# Mutating a minibinder against UPF0102 protein A2731_02300

The target is UPF0102 protein A2731_02300 from Candidatus Buchananbacteria.

Target sequence: MSNNKKIGKSGERIAKWYFKNRGYQILETNYHTRQGEIDIICKKDMELVFVEVKTRTSTSFGYPEQAINEQKQKHLAEAIEKFVSEYQGQIELIRIDAICIQLNSHGKASIKHFENIIQDTNHNDFEN

Starting binder: FGEFLMERFRRKGLRRAVRALERLERAIEAGRLSERLFADALARVSDPKDRALLRFFFQMAEAQLQGRSPSASSDEGEDEEEVQ

Here is the predicted structure of the unmutated complex.
Amino acid sequence: MSNNKKIGKSGERIAKWYFKNRGYQILETNYHTRQGEIDIICKKDMELVFVEVKTRTSTSFGYPEQAINEQKQKHLAEAIEKFVSEYQGQIELIRIDAICIQLNSHGKASIKHFENIIQDTNHNDFEN
Amino acid sequence: FGEFLMERFRRKGLRRAVRALERLERAIEAGRLSERLFADALARVSDPKDRALLRFFFQMAEAQLQGRSPSASSDEGEDEEEVQ
Repeated sequence: MSNNKKIGKSGERIAKWYFKNRGYQILETNYHTRQGEIDIICKKDMELVFVEVKTRTSTSFGYPEQAINEQKQKHLAEAIEKFVSEYQGQIELIRIDAICIQLNSHGKASIKHFENIIQDTNHNDFEN
Repeated sequence: FGEFLMERFRRKGLRRAVRALERLERAIEAGRLSERLFADALARVSDPKDRALLRFFFQMAEAQLQGRSPSASSDEGEDEEEVQ
């Protein structure tokens, strides 16, 4: 097994527990579409959340602002389209989150959760 | 994503919503975000799931156009503050 695959699996496990512990219902993990995969799809209340998991080993590594480039937007939009077409539950809001998990070789994890990386934070902050 | 939404609204017989979305999509393709066209489209849609999809569509368009907006000056590489 490659180290990257083991590291990614650990990060996804941690991310799943992070959201479960915060009251989210996990709907899918490793959701595959023709365009790629979504790491976690979860829901809390009536808000459907698509989560990108970034796992890194512990080096001096900044948490990247996960600005969504055009290519990734396309992949996310198509995956969201497919999932929502099949989903039977009630949805009032959709958001995309990123969660960055930094592992060291001793099994310690540092977690940073970035909510709504497409910018859904109280729209009026532009004037400030 | 707009094509999916138009097809979905067509299947539901929401003809006015389709027209409003076409106008909104045309403006977005021209590089313009119109809150008025978005509000008009949203007013034609009552189903909460459809409203959530439409809101998400507009948010993605906003993020895409914001990433392409010419800032003043030349310092366009230096946006380091996501709001914390």

All structures and mutation effects here are predicted by computation, and none is measured.

## Mutant 1

F4->Q/A52->Y gives a large predicted loss against the starting design. The binder's F4, in its first helix, lies against target E81, while its A52, in the fourth helix, nestles among target I91, E92, L93 and I94. The mutant has no reliable placement. Tyrosine may be too bulky for alanine's space, though the polar glutamine could also contribute.

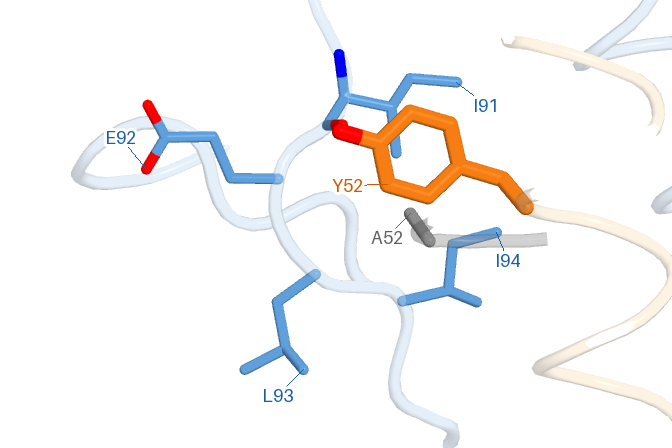
A52->Y beside target I91, E92, L93 and I94, with the old side chain gray, the new one orange and target residues blue. Only one of the repeated predictions is pictured each time, with dashes for its possible hydrogen bonds; the text follows the consensus of the predictions, so the two can differ.

## Mutant 2

F1->Y/D79->E leaves predicted binding about level, so the starting design remains the running best. The binder's N-terminal F1 touches target A77 and E81, but Y1 finds no lasting partner. In a shifted pose, the longer E79 on the binder's strand forms a salt bridge with target R22, which D79 lacks. The effects may cancel.

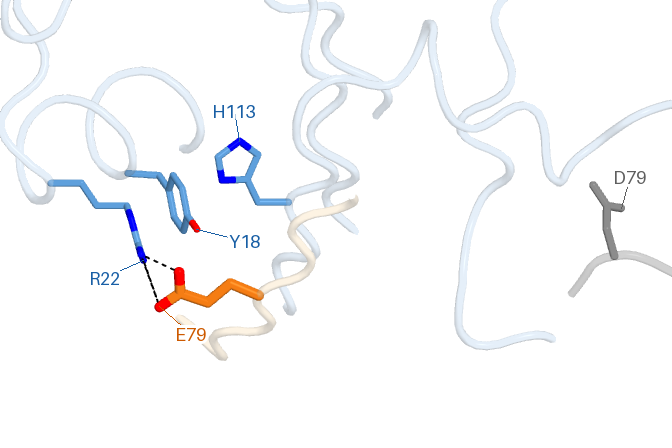
D79->E near target Y18, R22 and H113, with the old binder overlaid on the new pose.

## Mutant 3

L53->T/F56->D brings a large predicted loss. On the binder's fourth helix, L53 covers target V84 and I94, and F56 covers target I80, I94, I96 and I118. The mutant cannot be docked with confidence, plausibly because shorter, polar side chains cover this hydrophobic patch poorly.

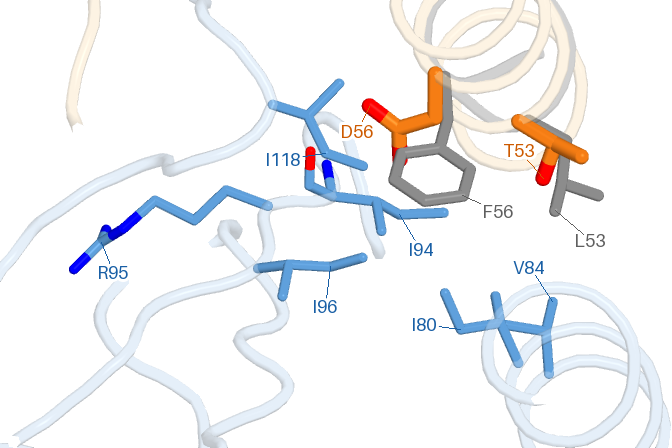
L53->T/F56->D near target I80, V84, I94 and I96, overlaid on the earlier pose.

## Mutant 4

With L53->M/F56->L, the prediction hardly moves, and neither mutation is kept. As the pose shifts, binder M53 holds target V84 and trades I94 for E81. Binder L56 retains target I80 and I94 but gives up I96 and I118. The patch apparently accepts these nonpolar replacements and does not require an aromatic ring.

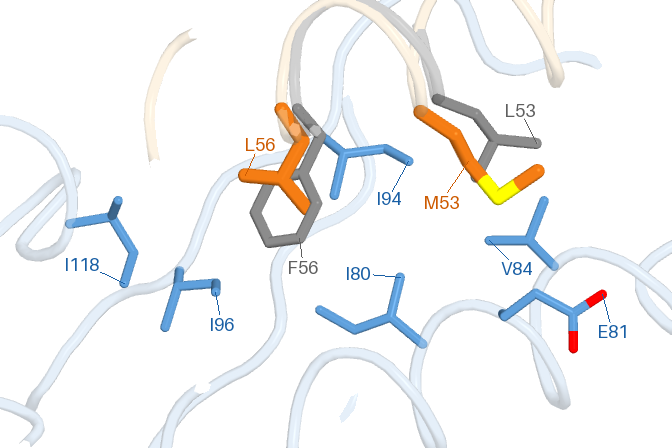
L53->M/F56->L beside target I80, E81, V84 and I94.

## Mutant 5

A large predicted loss follows L53->N/F56->I. The binder's packing on target I80, V84 and I94 gives way to an uncertain pose. Asparagine puts a short polar group against hydrophobic residues, and isoleucine, though nonpolar, branches close to the backbone and may fit less well than leucine. Either could be responsible.

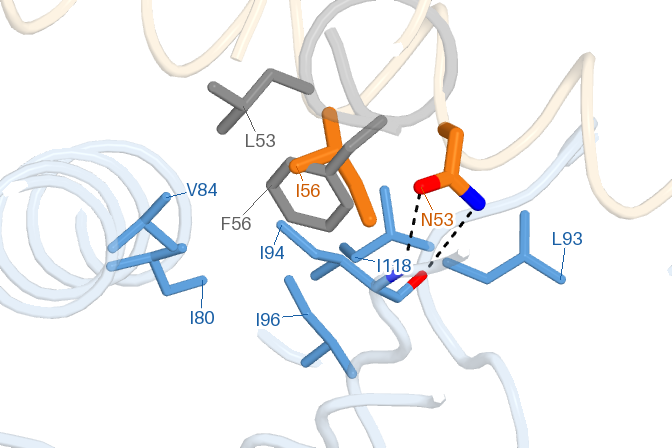
L53->N/F56->I beside target I80, V84, I94 and I96.

## Mutant 6

F1->M/E62->R produces a predicted gain and becomes the running best. The binder's flexible M1 keeps the contact with target A77 and lets go of E81. On its fourth helix, E62 only grazes target H123, and R62 has no consistent partner. The pose shifts, and binder K49 loses a backbone hydrogen bond with target I91. These contacts do not explain the gain.

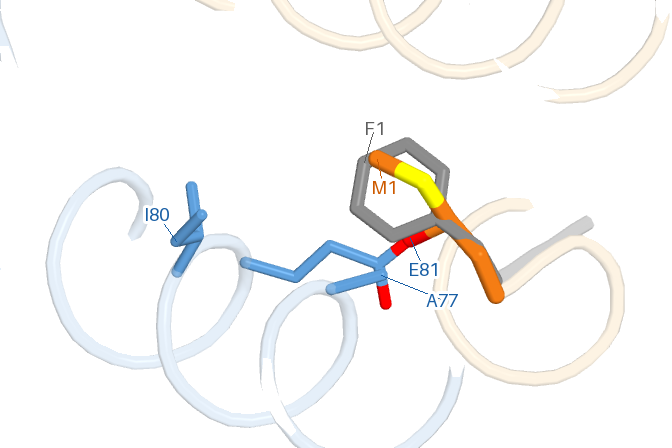
F1->M beside target A77, I80 and E81.

## Mutant 7

F56->D/D79->E causes a large predicted loss. In the running best, binder F56 rests on target A77, I80, I94 and I96, and the mutant finds no dependable pose. Since E79 is tolerated in mutant 2, the likelier cause is the cost of burying aspartate's charge on a hydrophobic surface.

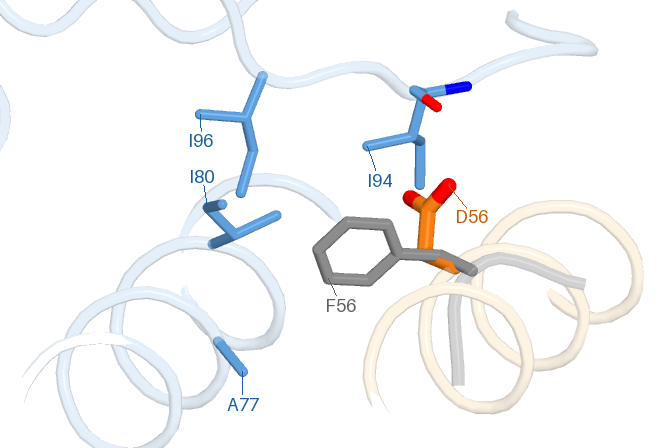
F56->D near target A77, I80, I94 and I96, overlaid on the earlier pose.

## Mutant 8

L53->R/R68->Q/S73->G makes no appreciable predicted difference and is set aside. Binder R53 gives up leucine's contact with target I94, but still lies on V84 and adds a salt bridge to target E81. Arginine's long stem may stand in for leucine while its charge reaches the edge of the patch. The binder's loop positions 68 and 73 have little contact before or after.

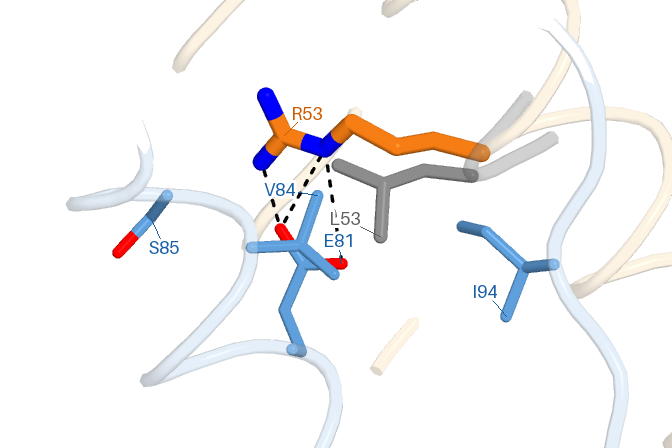
L53->R beside target E81, V84, S85 and I94.

## Mutant 9

F56->L/L65->I/D75->P yields a predicted gain, and all three mutations join the running best. Binder L56 keeps only target I80 from phenylalanine's broader footprint. Binder position 65 stays off the target, and its loop residue P75 just brushes target H113 and F114.

In the shifted pose, binder F4 reaches target E78, and binder R8 forms a salt bridge with target E81 and a hydrogen bond with S85. Closer engagement of the first helix may help, but similar contacts appear without benefit in mutants 2 and 4, and no single mutation can be credited.

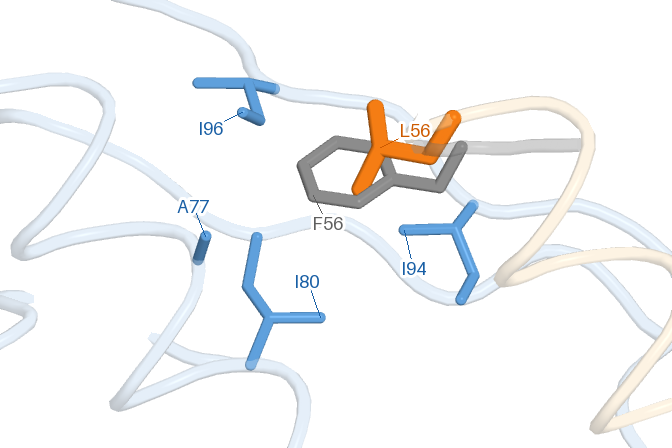
F56->L beside target A77, I80, I94 and I96.

## Mutant 10

For M60->N/P70->S, the result is a large predicted loss. The binder's M60 leans on target A77, whereas N60 meets I118 in a shifted pose. Its loop residue P70 only skims the target, and S70 has no persistent contact. A short amide may suit this nonpolar area poorly, though removing proline could also loosen the loop.

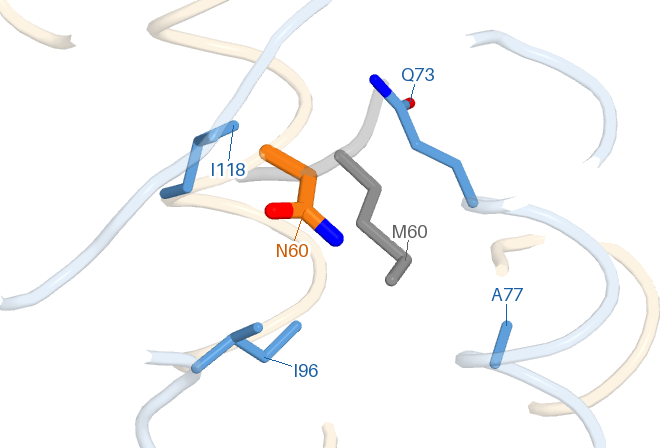
M60->N beside target Q73, A77, I96 and I118.

## Mutant 11

K49->E/S69->T leads to a large predicted loss. The binder's K49 lies along target V84 and I91 and hydrogen-bonds to the backbone of V84 and Y87, where a target helix ends. The mutant has no convincing pose. Glutamate cannot donate those bonds, which makes it a likelier cause than the mutation at binder loop position 69, previously clear of the target.

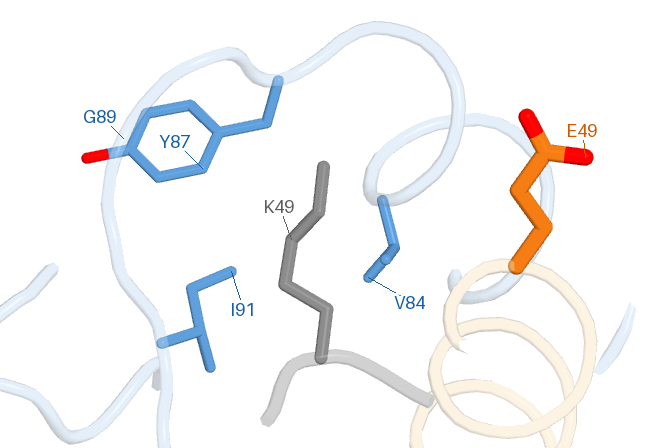
K49->E near target V84, Y87, G89 and I91, overlaid on the earlier pose.

## Mutant 12

The predicted loss from A52->Q/I65->M/E81->V is large. Binder Q52 keeps alanine's contacts with target L93 and I94 and adds hydrogen bonds to the backbone of target E92 and I94. On the binder's strand, V81 extends glutamate's contact with target W17 to I7, I111 and the A109 backbone. Binder position 65 remains uninvolved. The added contacts do not account for the loss, though the larger Q52 may disturb how the helix sits.

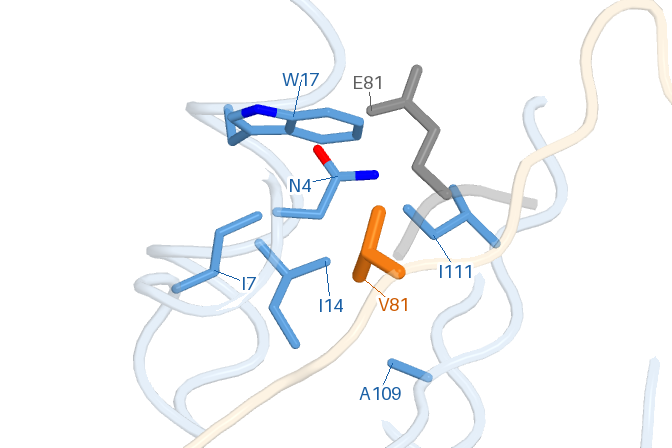
E81->V near target I7, W17, A109 and I111, with the old binder overlaid on the new pose.

## Mutant 13

K49->A/E81->V also comes out as a large predicted loss. No trustworthy pose remains. Alanine can reproduce neither binder K49's reach along target V84 and I91 nor its side-chain hydrogen bonds, so simply avoiding a negative charge seems insufficient. However, binder V81, replacing a residue that touches target W17, also appears in mutant 12 and may share the blame.

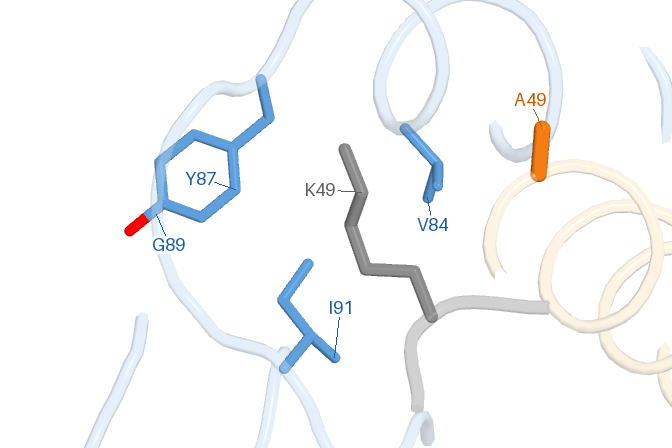
K49->A near target V84, Y87, G89 and I91, overlaid on the earlier pose.

## Mutant 14

L53->W/Q64->N registers a predicted loss. Binder W53 abandons leucine's partners, target V84 and I94, for A77 and I80, and binder M1 loses target A77. Binder N64 makes a hydrogen bond to target Q73, which Q64 only grazes. The bulky ring may fit poorly where slimmer chains are tolerated.

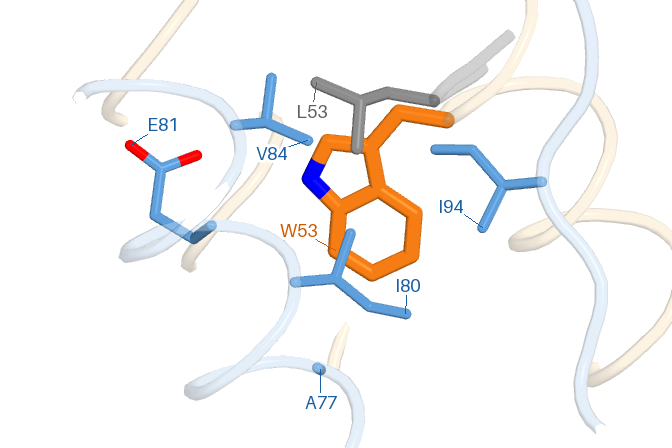
L53->W beside target A77, I80, V84 and I94.

## Mutant 15

K49->Y/P70->D/V83->L results in a large predicted loss. The mutant cannot be placed reliably. Tyrosine is large but rigid, and probably cannot follow binder K49's path to the backbone of target V84 and Y87. The binder also loses its loop proline and alters V83, which touches target I14 and A109, so the cause is not isolated.

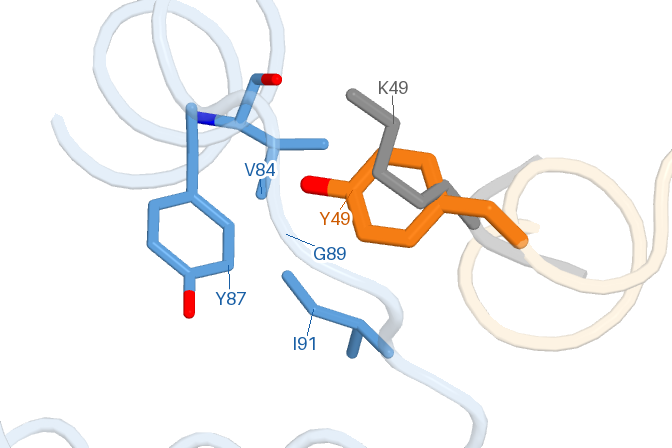
K49->Y near target V84, Y87, G89 and I91, overlaid on the earlier pose.

## Mutant 16

E76->A/E80->G is essentially neutral in the prediction and is not carried forward. Binder E76 has only a glancing contact with target H113, and binder E80 rests on target S110. Neither replacement holds a contact, while binder M60 picks up target I118 as the pose shifts. These acidic side chains appear dispensable.

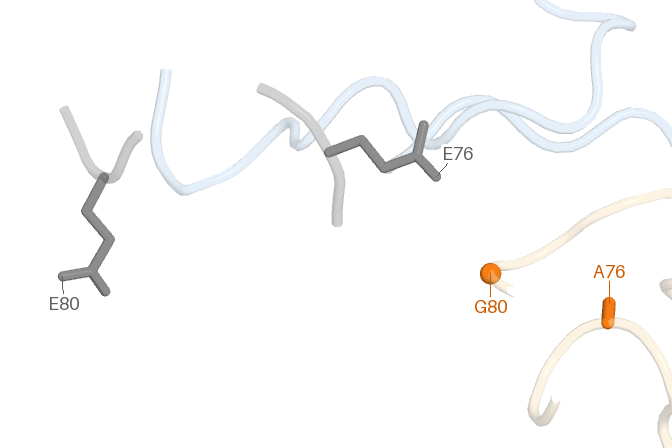
E76->A/E80->G with the old binder overlaid on the new pose and no target residue near enough to draw.

## Mutant 17

A52->W/R68->P/E81->N incurs a large predicted loss. The binder's A52 sits against target L93 and I94, its E81 touches target W17, and its R68 has no regular partner. The mutant's pose is unresolved. Crowding by tryptophan would fit the other results at position 52, although the accompanying mutations may matter.

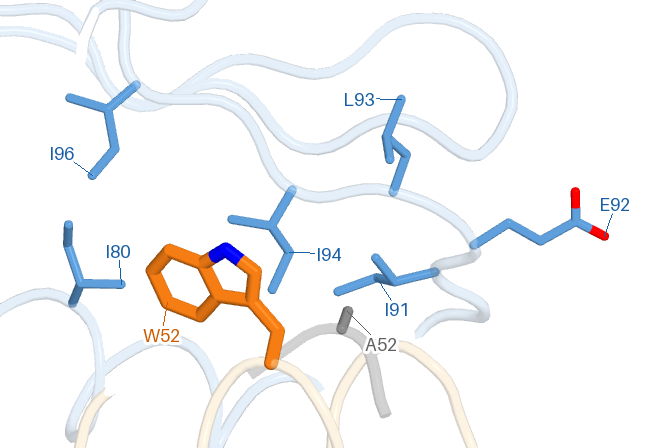
A52->W beside target I91, E92, L93 and I94.

## Mutant 18

A52->Q/E82->D shows a large predicted loss. Binder Q52 again adds hydrogen bonds to the backbone of target E92 and I94, while binder K49 loses its bond to target V84. The shorter D82 on the binder's strand drops glutamate's salt bridge with target K108. That may contribute, but every enlargement of A52 accompanies a large loss, suggesting that a close fit matters more than added hydrogen bonds.

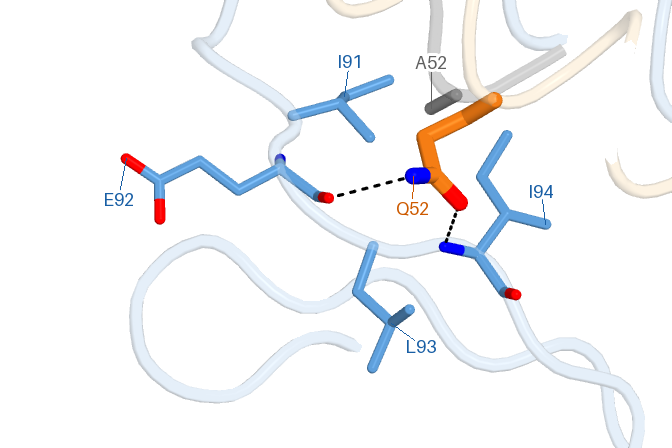
A52->Q beside target I91, E92, L93 and I94.

## Mutant 19

F4->I/Q64->N delivers a predicted gain and becomes the running best. Binder I4 keeps phenylalanine's contacts with target E78 and E81 and adds A77, perhaps fitting the target helix more snugly. Binder N64 turns glutamine's faint contacts into packing on target E70 and a hydrogen bond to Q73. Neither mutation is tested alone, but N64's presence here points to W53 as the problem in mutant 14. Binder K49 again loses its bond to target V84, so that bond appears expendable.

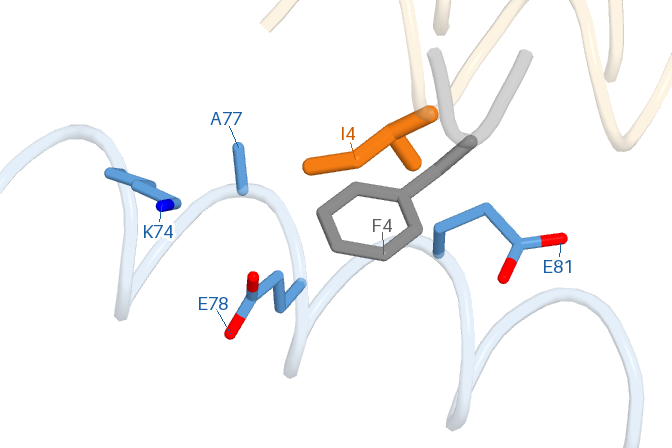
F4->I beside target K74, A77, E78 and E81.

## What the predictions favor

Mutant 19 is the best design overall, with a confidently modelled interface and a large predicted gain over the start. It carries F1->M/F4->I/F56->L/E62->R/Q64->N/L65->I/D75->P.

Final binder: MGEILMERFRRKGLRRAVRALERLERAIEAGRLSERLFADALARVSDPKDRALLRLFFQMARANIQGRSPSASSPEGEDEEEVQ

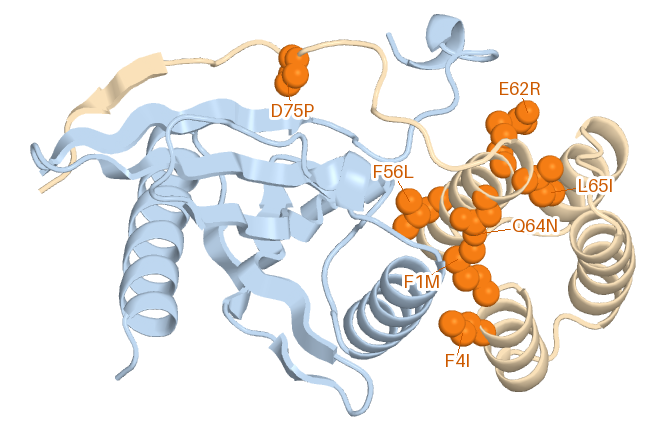
The final complex, with the target pale blue, the binder pale orange and side chains that differ from the start as orange spheres.

The predictions favor a binder helix laid across the target's hydrophobic I80, V84, L93 and I94. On that helix, position 49 favors lysine, long enough to lie on target V84 and I91 and donate a hydrogen bond to the Y87 backbone. Position 52 favors a small alanine against the target strand. Position 53 accepts a long, slim side chain such as leucine, methionine or arginine. Position 56 suits leucine or phenylalanine over target I80, and position 60 favors keeping methionine.

Around this core, the best model places the binder's nonpolar M1 and I4 on target A77, its R8 and R11 in salt bridges with target E81, and its N64 in a hydrogen bond with target Q73.

The predictions disfavor replacing binder K49, enlarging A52, putting tryptophan at 53, or placing short polar or acidic side chains at 53, 56 or 60. These preferences are inferred from combined mutations, and extra contacts alone do not ensure a predicted gain.